Researcher: The binder covers a surface of loops and strands on an S1 motif domain-containing protein from Streptomycetaceae.

The target sequence is: MGGLPEHPELWAFLEALARGEALSGTVAAIERFGVFVALDHGPAHPLFPGVGFITYPELAWQRFVKASGVVQVGQRVTCEFLQFDTGNLEARLSLRAMQPDPFQEFADRAAVGRNCAAR

The starting design, a 94-residue minibinder, is: SSNFEFLQELMKELKKLSREQLDQLVSALEKFVKEEGIEGVDLSKYREDFELAETKQEAIYVIAKFASAIYEASKDKSPKLYQAIKDALEEIQQ

Computed backbone of the complex, before any changes:
Amino acid sequence: MGGLPEHPELWAFLEALARGEALSGTVAAIERFGVFVALDHGPAHPLFPGVGFITYPELAWQRFVKASGVVQVGQRVTCEFLQFDTGNLEARLSLRAMQPDPFQEFADRAAVGRNCAAR
Amino acid sequence: SSNFEFLQELMKELKKLSREQLDQLVSALEKFVKEEGIEGVDLSKYREDFELAETKQEAIYVIAKFASAIYEASKDKSPKLYQAIKDALEEIQQ
Repeated sequence: MGGLPEHPELWAFLEALARGEALSGTVAAIERFGVFVALDHGPAHPLFPGVGFITYPELAWQRFVKASGVVQVGQRVTCEFLQFDTGNLEARLSLRAMQPDPFQEFADRAAVGRNCAAR
Repeated sequence: SSNFEFLQELMKELKKLSREQLDQLVSALEKFVKEEGIEGVDLSKYREDFELAETKQEAIYVIAKFASAIYEASKDKSPKLYQAIKDALEEIQQ
């Protein structure tokens, strides 16, 4: 009765997402505090230019001055779903998570080198 | 939720404000967080994001995200949050 979510289609879409799931979409807006992404097959967001949101630390492993040096409006991206931000009705995303982790690659190479040296 | 309906109305009001008036609202939100002892909201982050916003639209999005973060950190105090924002807007707009 009372207490049904406003925007039930958006809520249901977000609630069904699994942590770590890959989601594709289009960069809708680049702001100083983050990047909005219009997700494929998802509903429009009633307040923001996209249902998906990427904070700056989640854009890339490498340092950058501006997000426009990493992504552009209109760019197709595939991101990892981090969590449902229920306060904003948003999918928190990571673009960085879809890129090779330089620390893991270093650790893997060091482990392989150690094994090779022992043999 | 009722918070999201509130955010829709808040964004309509924010579009009417100047950048200086938006700053006054950020200050009111900071004051609310401090006076109510709300934890888990990074005040310096939202203040910095607001100060570095290059356009009014960007500043408005910062305030919307700030208000939402406060709501999520203190849902049992949401009527007080809404009243604090309403009071601040009335004072700001005269």

What does that surface offer?

Modeller: The target presents a hydrophobic patch of Phe33, Phe36, Phe48 and Phe53, with charged Glu31, Arg32 and Glu90 around it. Binder helix 4 lies across this patch, while helix 1 meets target His7, Pro46, Leu47 and Leu89. All structures and outcomes here come from prediction, not laboratory measurement.

Researcher: The first round is Y61W. Binder Tyr61, in helix 4, packs against target Glu31, Phe33, Phe36, Phe48 and Pro49. Does the variant outperform the start at binding?

Modeller: Yes, it is predicted to, and it becomes the working design. Trp61 keeps those contacts and adds a hydrogen bond to the target's Leu47 backbone. A broad ring with a donor probably suits this aromatic patch, though contacts with target Arg32 also rearrange.

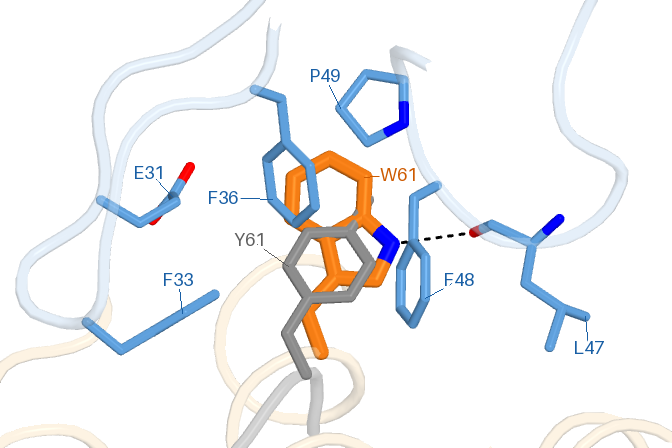
Y61W beside target Phe33, Phe36, Leu47 and Phe48, with the old side chain gray, the new one orange and target residues blue. Dashes in these pictures mark polar contacts in a single prediction; the description keeps to bonds found in a majority of the models.

Researcher: Does E20K hold the target more tightly? Binder Glu20, in helix 2, has no steady contact with it.

Modeller: Seemingly not; the predicted grip stays similar, and the mutation is set aside. Lys20 also stays clear of the target, so its charge probably matters little.

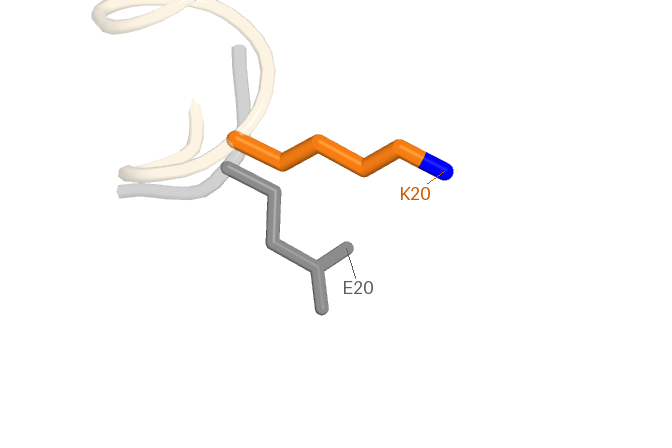
E20K, with no target residue near enough to draw.

Researcher: Next is F4E+K65E. Binder Phe4, in helix 1, nestles among target His7, His45, Pro46, Leu47, Asn88 and Leu89. Binder Lys65, in helix 4, lies along the four phenylalanines and forms a salt bridge with target Glu90. Is this a downgrade?

Modeller: Yes, a large predicted downgrade, with no reliable placement of the binder. Both mutations put acids against hydrophobic surfaces, and Glu65 could repel target Glu90, but their effects cannot be separated.

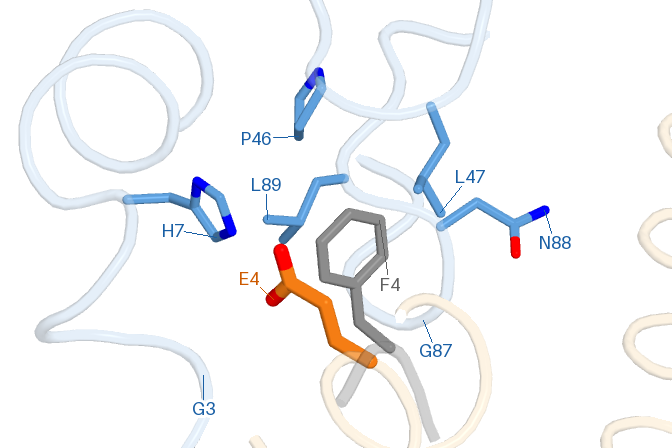
F4E laid onto the earlier pose, near target His7, Pro46, Leu47 and Leu89.

Researcher: In N3H+L25I, binder Asn3 in helix 1 grazes target Gly87 and Asn88, while Leu25 in helix 2 has no steady contact. Does this outperform the working design?

Modeller: Yes, by a wide predicted margin, and both mutations carry forward. His3 packs against target Gly87, while Ile25 stays off the interface. The ring may cover that loop better, but one small contact hardly explains the gain, and either mutation could contribute.

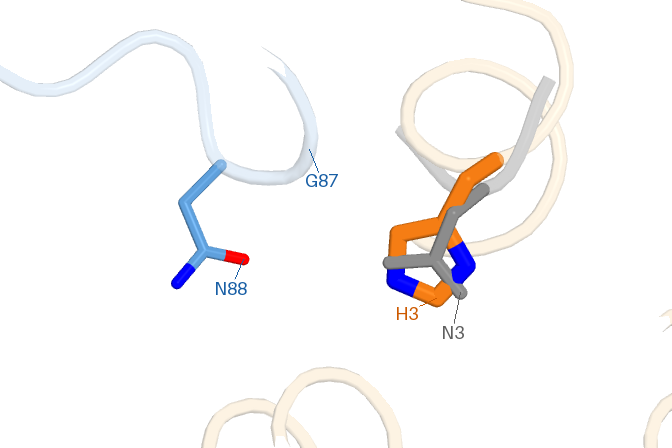
N3H beside target Gly87 and Asn88.

Researcher: F4L+L7I changes binder Phe4 in its pocket and nearby Leu7, which brushes target Leu47, Gly87 and Asn88. Is the hold tighter?

Modeller: Seemingly not; the predicted grip loosens sharply, and no convincing pose emerges. Leucine may fit the pocket poorly, or isoleucine's branching may disturb helix 1.

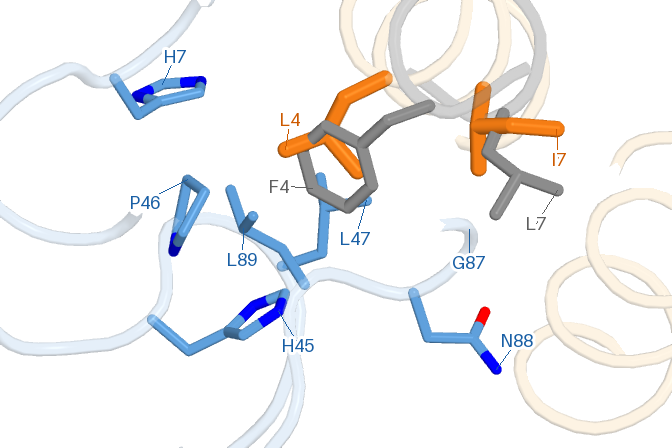
F4L+L7I near target His7, Pro46, Leu47 and Leu89.

Researcher: Is Q8R+E58L a downgrade? Binder Gln8, in helix 1, hydrogen-bonds to target His7 and rests on Leu47. Binder Glu58, in helix 4, presses against the like-charged target Glu31.

Modeller: Yes, a predicted downgrade. Arg8 keeps the Leu47 contact but loses the hydrogen bond. Leu58 removes the repulsion, yet offers target Glu31 no polar partner. Either could explain it.

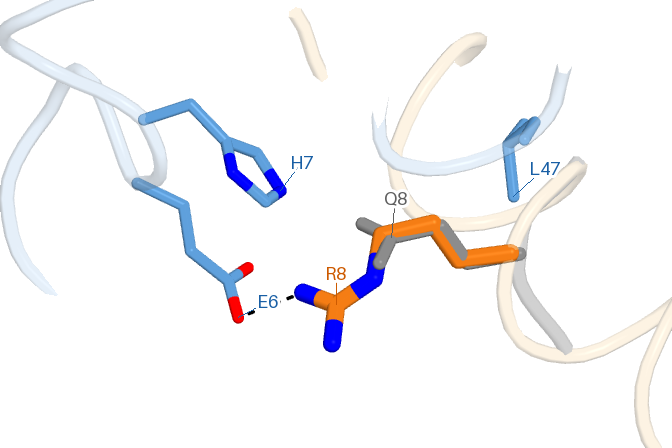
Q8R beside target Glu6, His7 and Leu47.

Researcher: F4L+V62Q alters the pocket residue Phe4 and binder Val62, which touches target Phe33 from helix 4. Does it outperform the working design?

Modeller: No, it is predicted to underperform badly. Leu4 loses target His45 and Asn88, while Gln62 still touches Phe33. An underfilled pocket is plausible, but so is a cost from placing an amide against that ring.

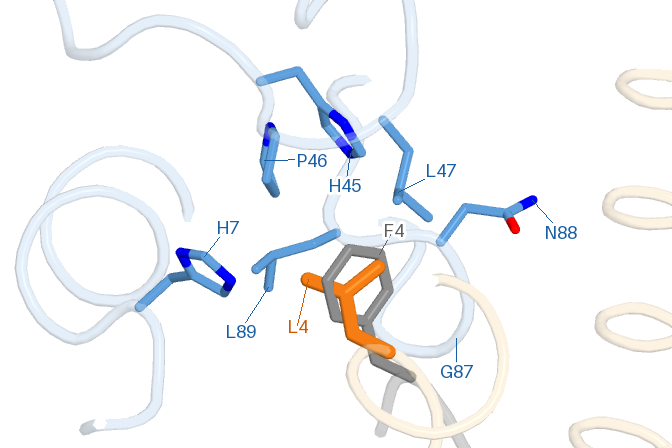
F4L among target His7, His45, Pro46, Leu47, Asn88 and Leu89.

Researcher: With D49Q+K65E, binder Asp49 in helix 3 only skims target Arg32 and Phe33, while Lys65 spans the aromatic patch to Glu90. Does the hold tighten?

Modeller: Seemingly not; the modelled grip is far looser. Gln49 packs against target Phe33. Glu65 hydrogen-bonds to target Asn88, but loses three phenylalanines and faces Glu90 with a like charge. That makes it the likelier culprit.

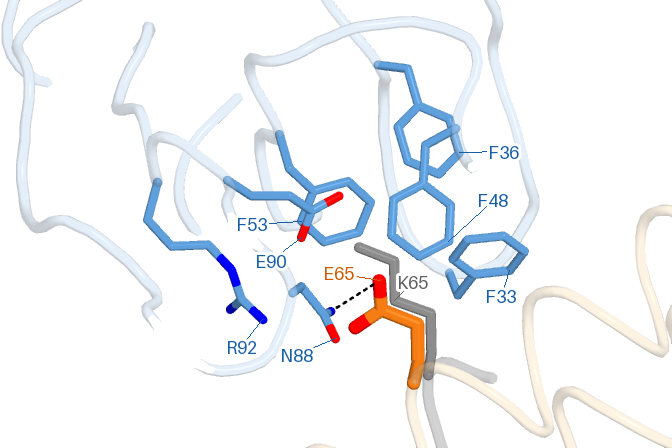
K65E with target Phe33, Phe36, Phe48, Phe53, Asn88 and Glu90.

Researcher: Should F4Q alone count as a downgrade? It replaces the binder ring lying between target His7, Pro46 and Leu89.

Modeller: Yes, a severe one in the prediction, leaving the pose uncertain. This isolates position 4: a polar amide apparently cannot supply the ring's hydrophobic packing.

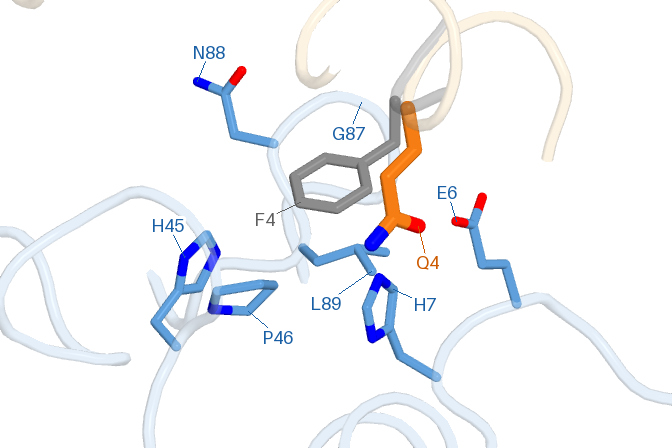
F4Q laid onto the earlier pose, near target His7, His45, Pro46 and Leu89.

Researcher: E20K+E58S combines the remote binder position 20 with Glu58, which crowds target Glu31. Does it outperform the working design?

Modeller: Yes, it is predicted to bind better, and both mutations are kept. Ser58 replaces repulsion with a hydrogen bond to target Glu31. Lys20 still makes no steady contact and was neutral alone earlier, so serine probably supplies the gain.

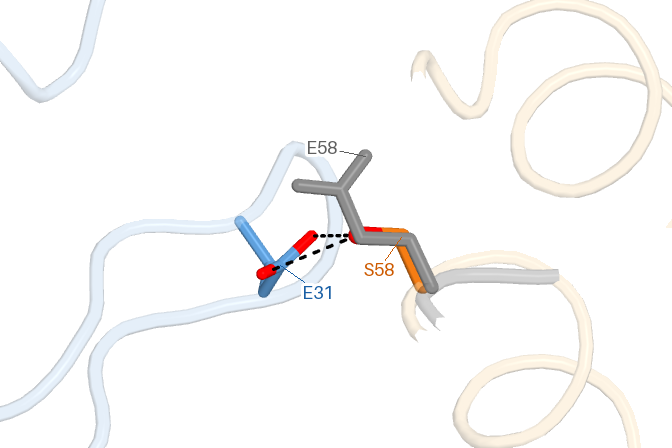
E58S beside target Glu31.

Researcher: Does F4Y+K65I hold on more tightly? Binder Phe4 fills its pocket, and Lys65 contacts the phenylalanines and target Glu90.

Modeller: Seemingly not; the predicted grip weakens greatly. Tyr4 hydrogen-bonds to the target's Thr86 backbone but retains only Leu89 of its packing partners, perhaps because the hydroxyl redirects the ring. Ile65 reaches just target Phe33 and Phe48, with no salt bridge. Both losses could matter.

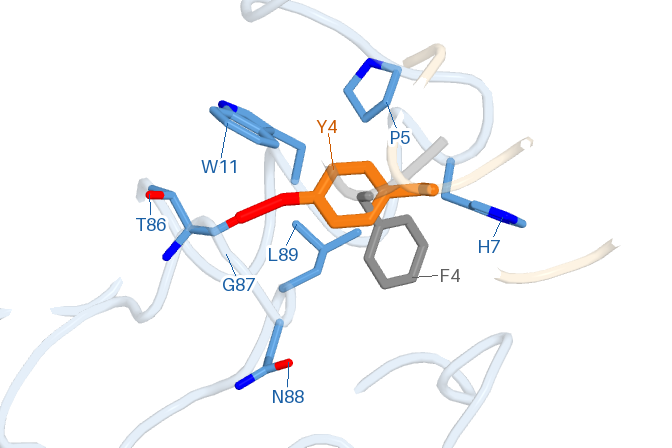
F4Y near target His7, Trp11, Thr86 and Leu89.

Researcher: In L52I+K65V, binder Leu52 of helix 3 leans on target Arg32, and Lys65 stretches across the patch to Glu90. Is that a downgrade?

Modeller: Yes, a large computed downgrade. Ile52 keeps its contact, while Val65 touches only target Phe33. Lysine probably works through both its long carbon chain and its charged tip, and valine has neither.

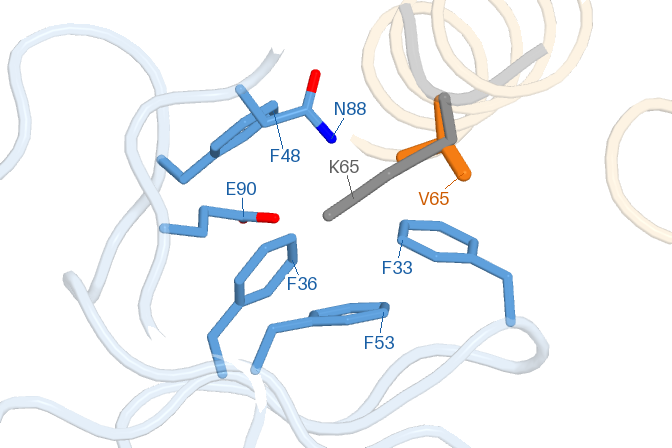
K65V with target Phe33, Phe36, Phe48, Phe53 and Glu90.

Researcher: F4M+L52V changes binder Phe4 in the pocket and Leu52 against target Arg32. Does it outperform the working design?

Modeller: No, it is predicted to underperform. Met4 keeps the pocket contacts except target His7. Val52 still touches target Arg32, but binder Glu48 and Asp49 lose their salt bridges to it. Slightly poorer packing at either site may be responsible.

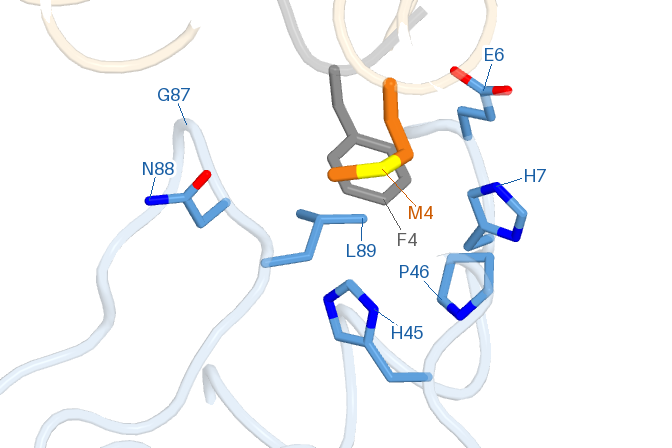
F4M near target His7, His45, Pro46 and Leu89.

Researcher: Now W61N+E72Y. Binder Trp61 covers the aromatic patch and bonds to the target's Leu47 backbone. Binder Glu72, in helix 4, sits near the like-charged target Asp85. Is the hold tighter?

Modeller: Seemingly not; the predicted grip loosens. Tyr72 hydrogen-bonds to target Asp85 and the Gly87 backbone, but Asn61 keeps only Phe33 and Phe48. Losing the large ring probably outweighs those new bonds.

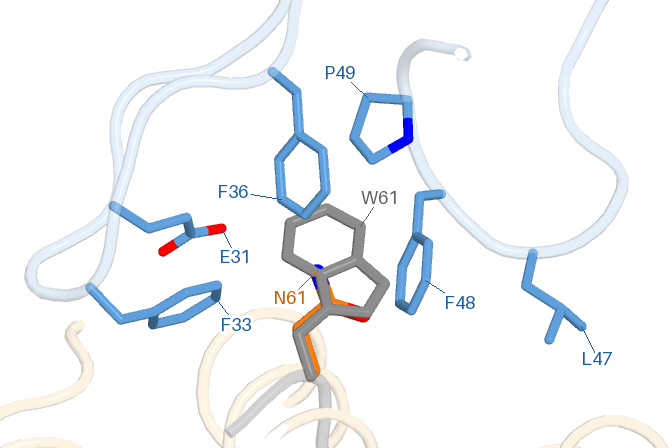
W61N with target Phe33, Phe36, Leu47, Phe48 and Pro49.

Researcher: Is F4M+E72N a downgrade? It replaces binder Phe4 in the pocket and Glu72 beside target Asp85.

Modeller: No, it is essentially a lateral move in the prediction, so the working design stays. Met4 keeps all six pocket contacts, and Asn72 hydrogen-bonds to target Asp85 and the Gly87 backbone, though both Arg32 salt bridges disappear. Flexible methionine may fit adequately, or Asn72 may offset its cost.

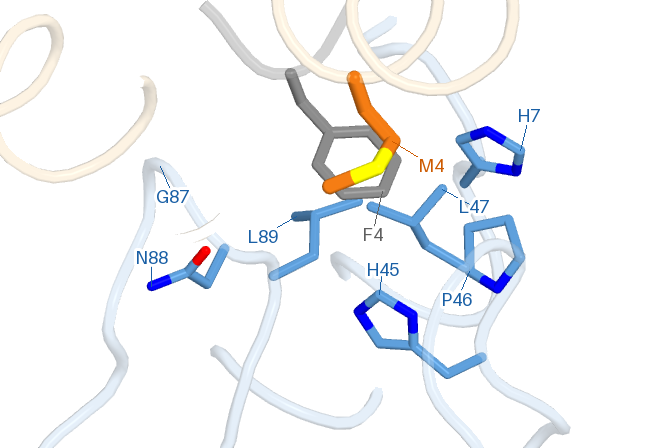
F4M among target His7, His45, Pro46, Leu47, Asn88 and Leu89.

Researcher: For D49E+E72Q, binder Asp49 now forms a salt bridge with target Arg32, and Glu72 neighbours target Asp85. Does this outperform the working design?

Modeller: No, it is predicted to fall far behind. Glu49 trades the bridge for target Phe33, and Gln72 rests on Gly87. The binder shifts, and its Phe4 loses target His45 and Asn88. The shift may be the cost, but which mutation causes it is unclear.

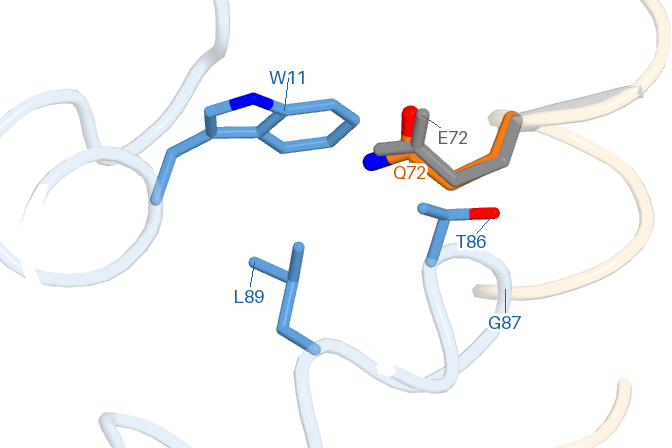
E72Q near target Thr86, Gly87 and Leu89, with the old binder laid onto the new pose.

Researcher: Does E48V+A64N hold more tightly? Binder Glu48, in helix 3, pairs with target Arg32, and binder Ala64, in helix 4, touches target Phe48.

Modeller: Seemingly not; the expected grip loosens. Val48 makes no steady contact, while Asn64 still meets the ring. The lost bridge may matter, or a larger, polar side chain may sit poorly against phenylalanine.

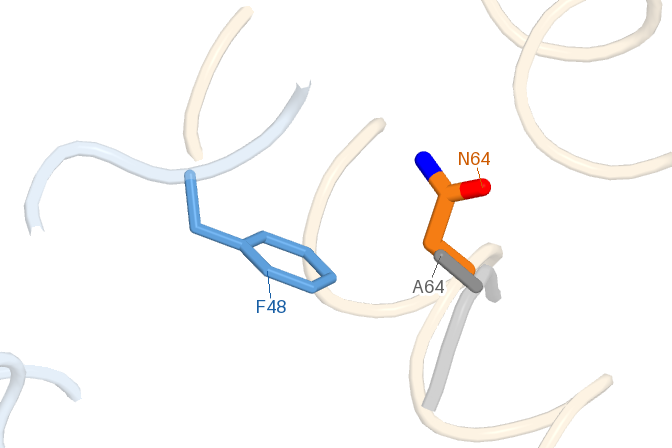
A64N beside target Phe48.

Researcher: E48K+L52Y changes two binder contacts with target Arg32, the Glu48 salt bridge and the Leu52 packing. Is it a downgrade?

Modeller: No, the prediction is about level, and it is not adopted. Lys48 hardly reaches the arginine, while Tyr52 lies against it. The bridge seems dispensable, unless tyrosine compensates.

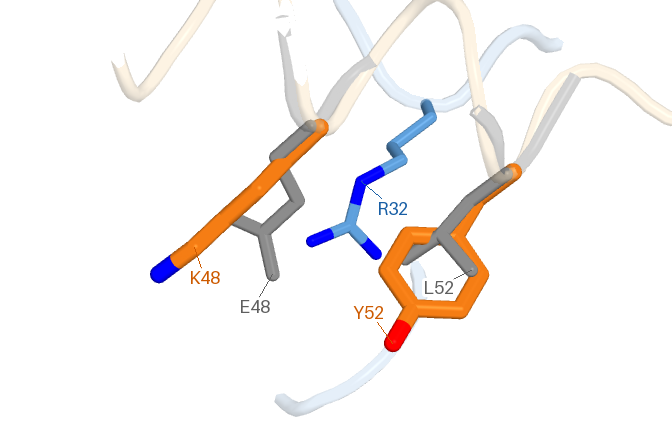
E48K+L52Y beside target Arg32.

Researcher: In Q8R+S58E, binder Gln8 hydrogen-bonds to target His7 and touches Leu47, while Ser58 bonds to target Glu31. Does it outperform the working design?

Modeller: No, it is predicted to underperform by far. Arg8 gains a salt bridge with target Glu6 but loses His7. Glu58 restores the repulsion with Glu31, and binder Trp61 loses its backbone bond. That fits the earlier case for serine, though Arg8 may share the blame.

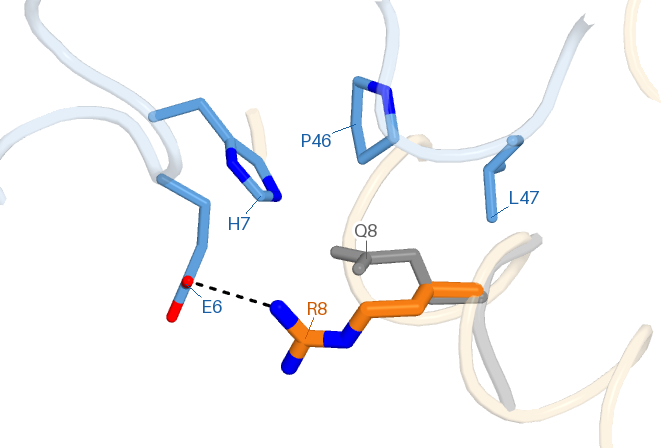
Q8R with target Glu6, His7, Pro46 and Leu47.

Researcher: Which design is best overall?

Modeller: The one carrying N3H+E20K+L25I+E58S+Y61W, which has a confidently modelled interface and is predicted to bind far better than the start.

Its sequence is: SSHFEFLQELMKELKKLSRKQLDQIVSALEKFVKEEGIEGVDLSKYREDFELAETKQSAIWVIAKFASAIYEASKDKSPKLYQAIKDALEEIQQ

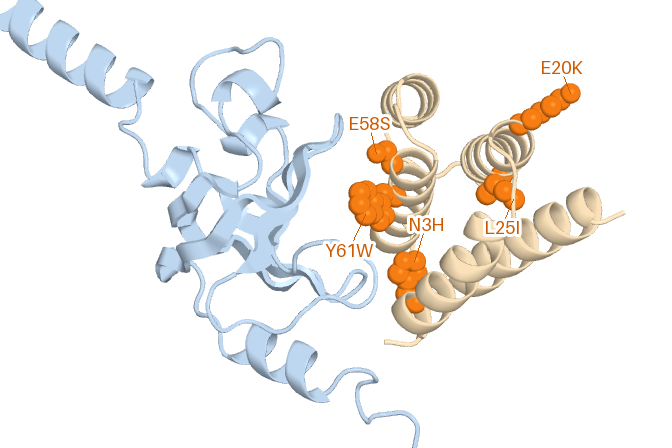
The final complex, with the target pale blue, the binder pale orange and side chains that differ from the start as orange spheres.

Researcher: What does this target want from a binder?

Modeller: The predictions favor three anchors. Binder position 4 needs a large hydrophobic side chain against target Pro46, Leu47 and Leu89: phenylalanine, or possibly methionine. Position 61 favors tryptophan, covering the aromatic patch and bonding to the target's Leu47 backbone. Position 65 favors lysine, long enough to cross the phenylalanines and pair with target Glu90.

Around these, the predictions favor serine at 58 facing target Glu31 and, less certainly, glutamine at 8 and alanine at 64. His3 and Ile25 are supported only as a pair. New hydrogen bonds from position 72 and the Glu48 salt bridge show no clear benefit. The things to avoid are polar side chains at 4, a small one at 61, short or acidic ones at 65, and an acid facing target Glu31.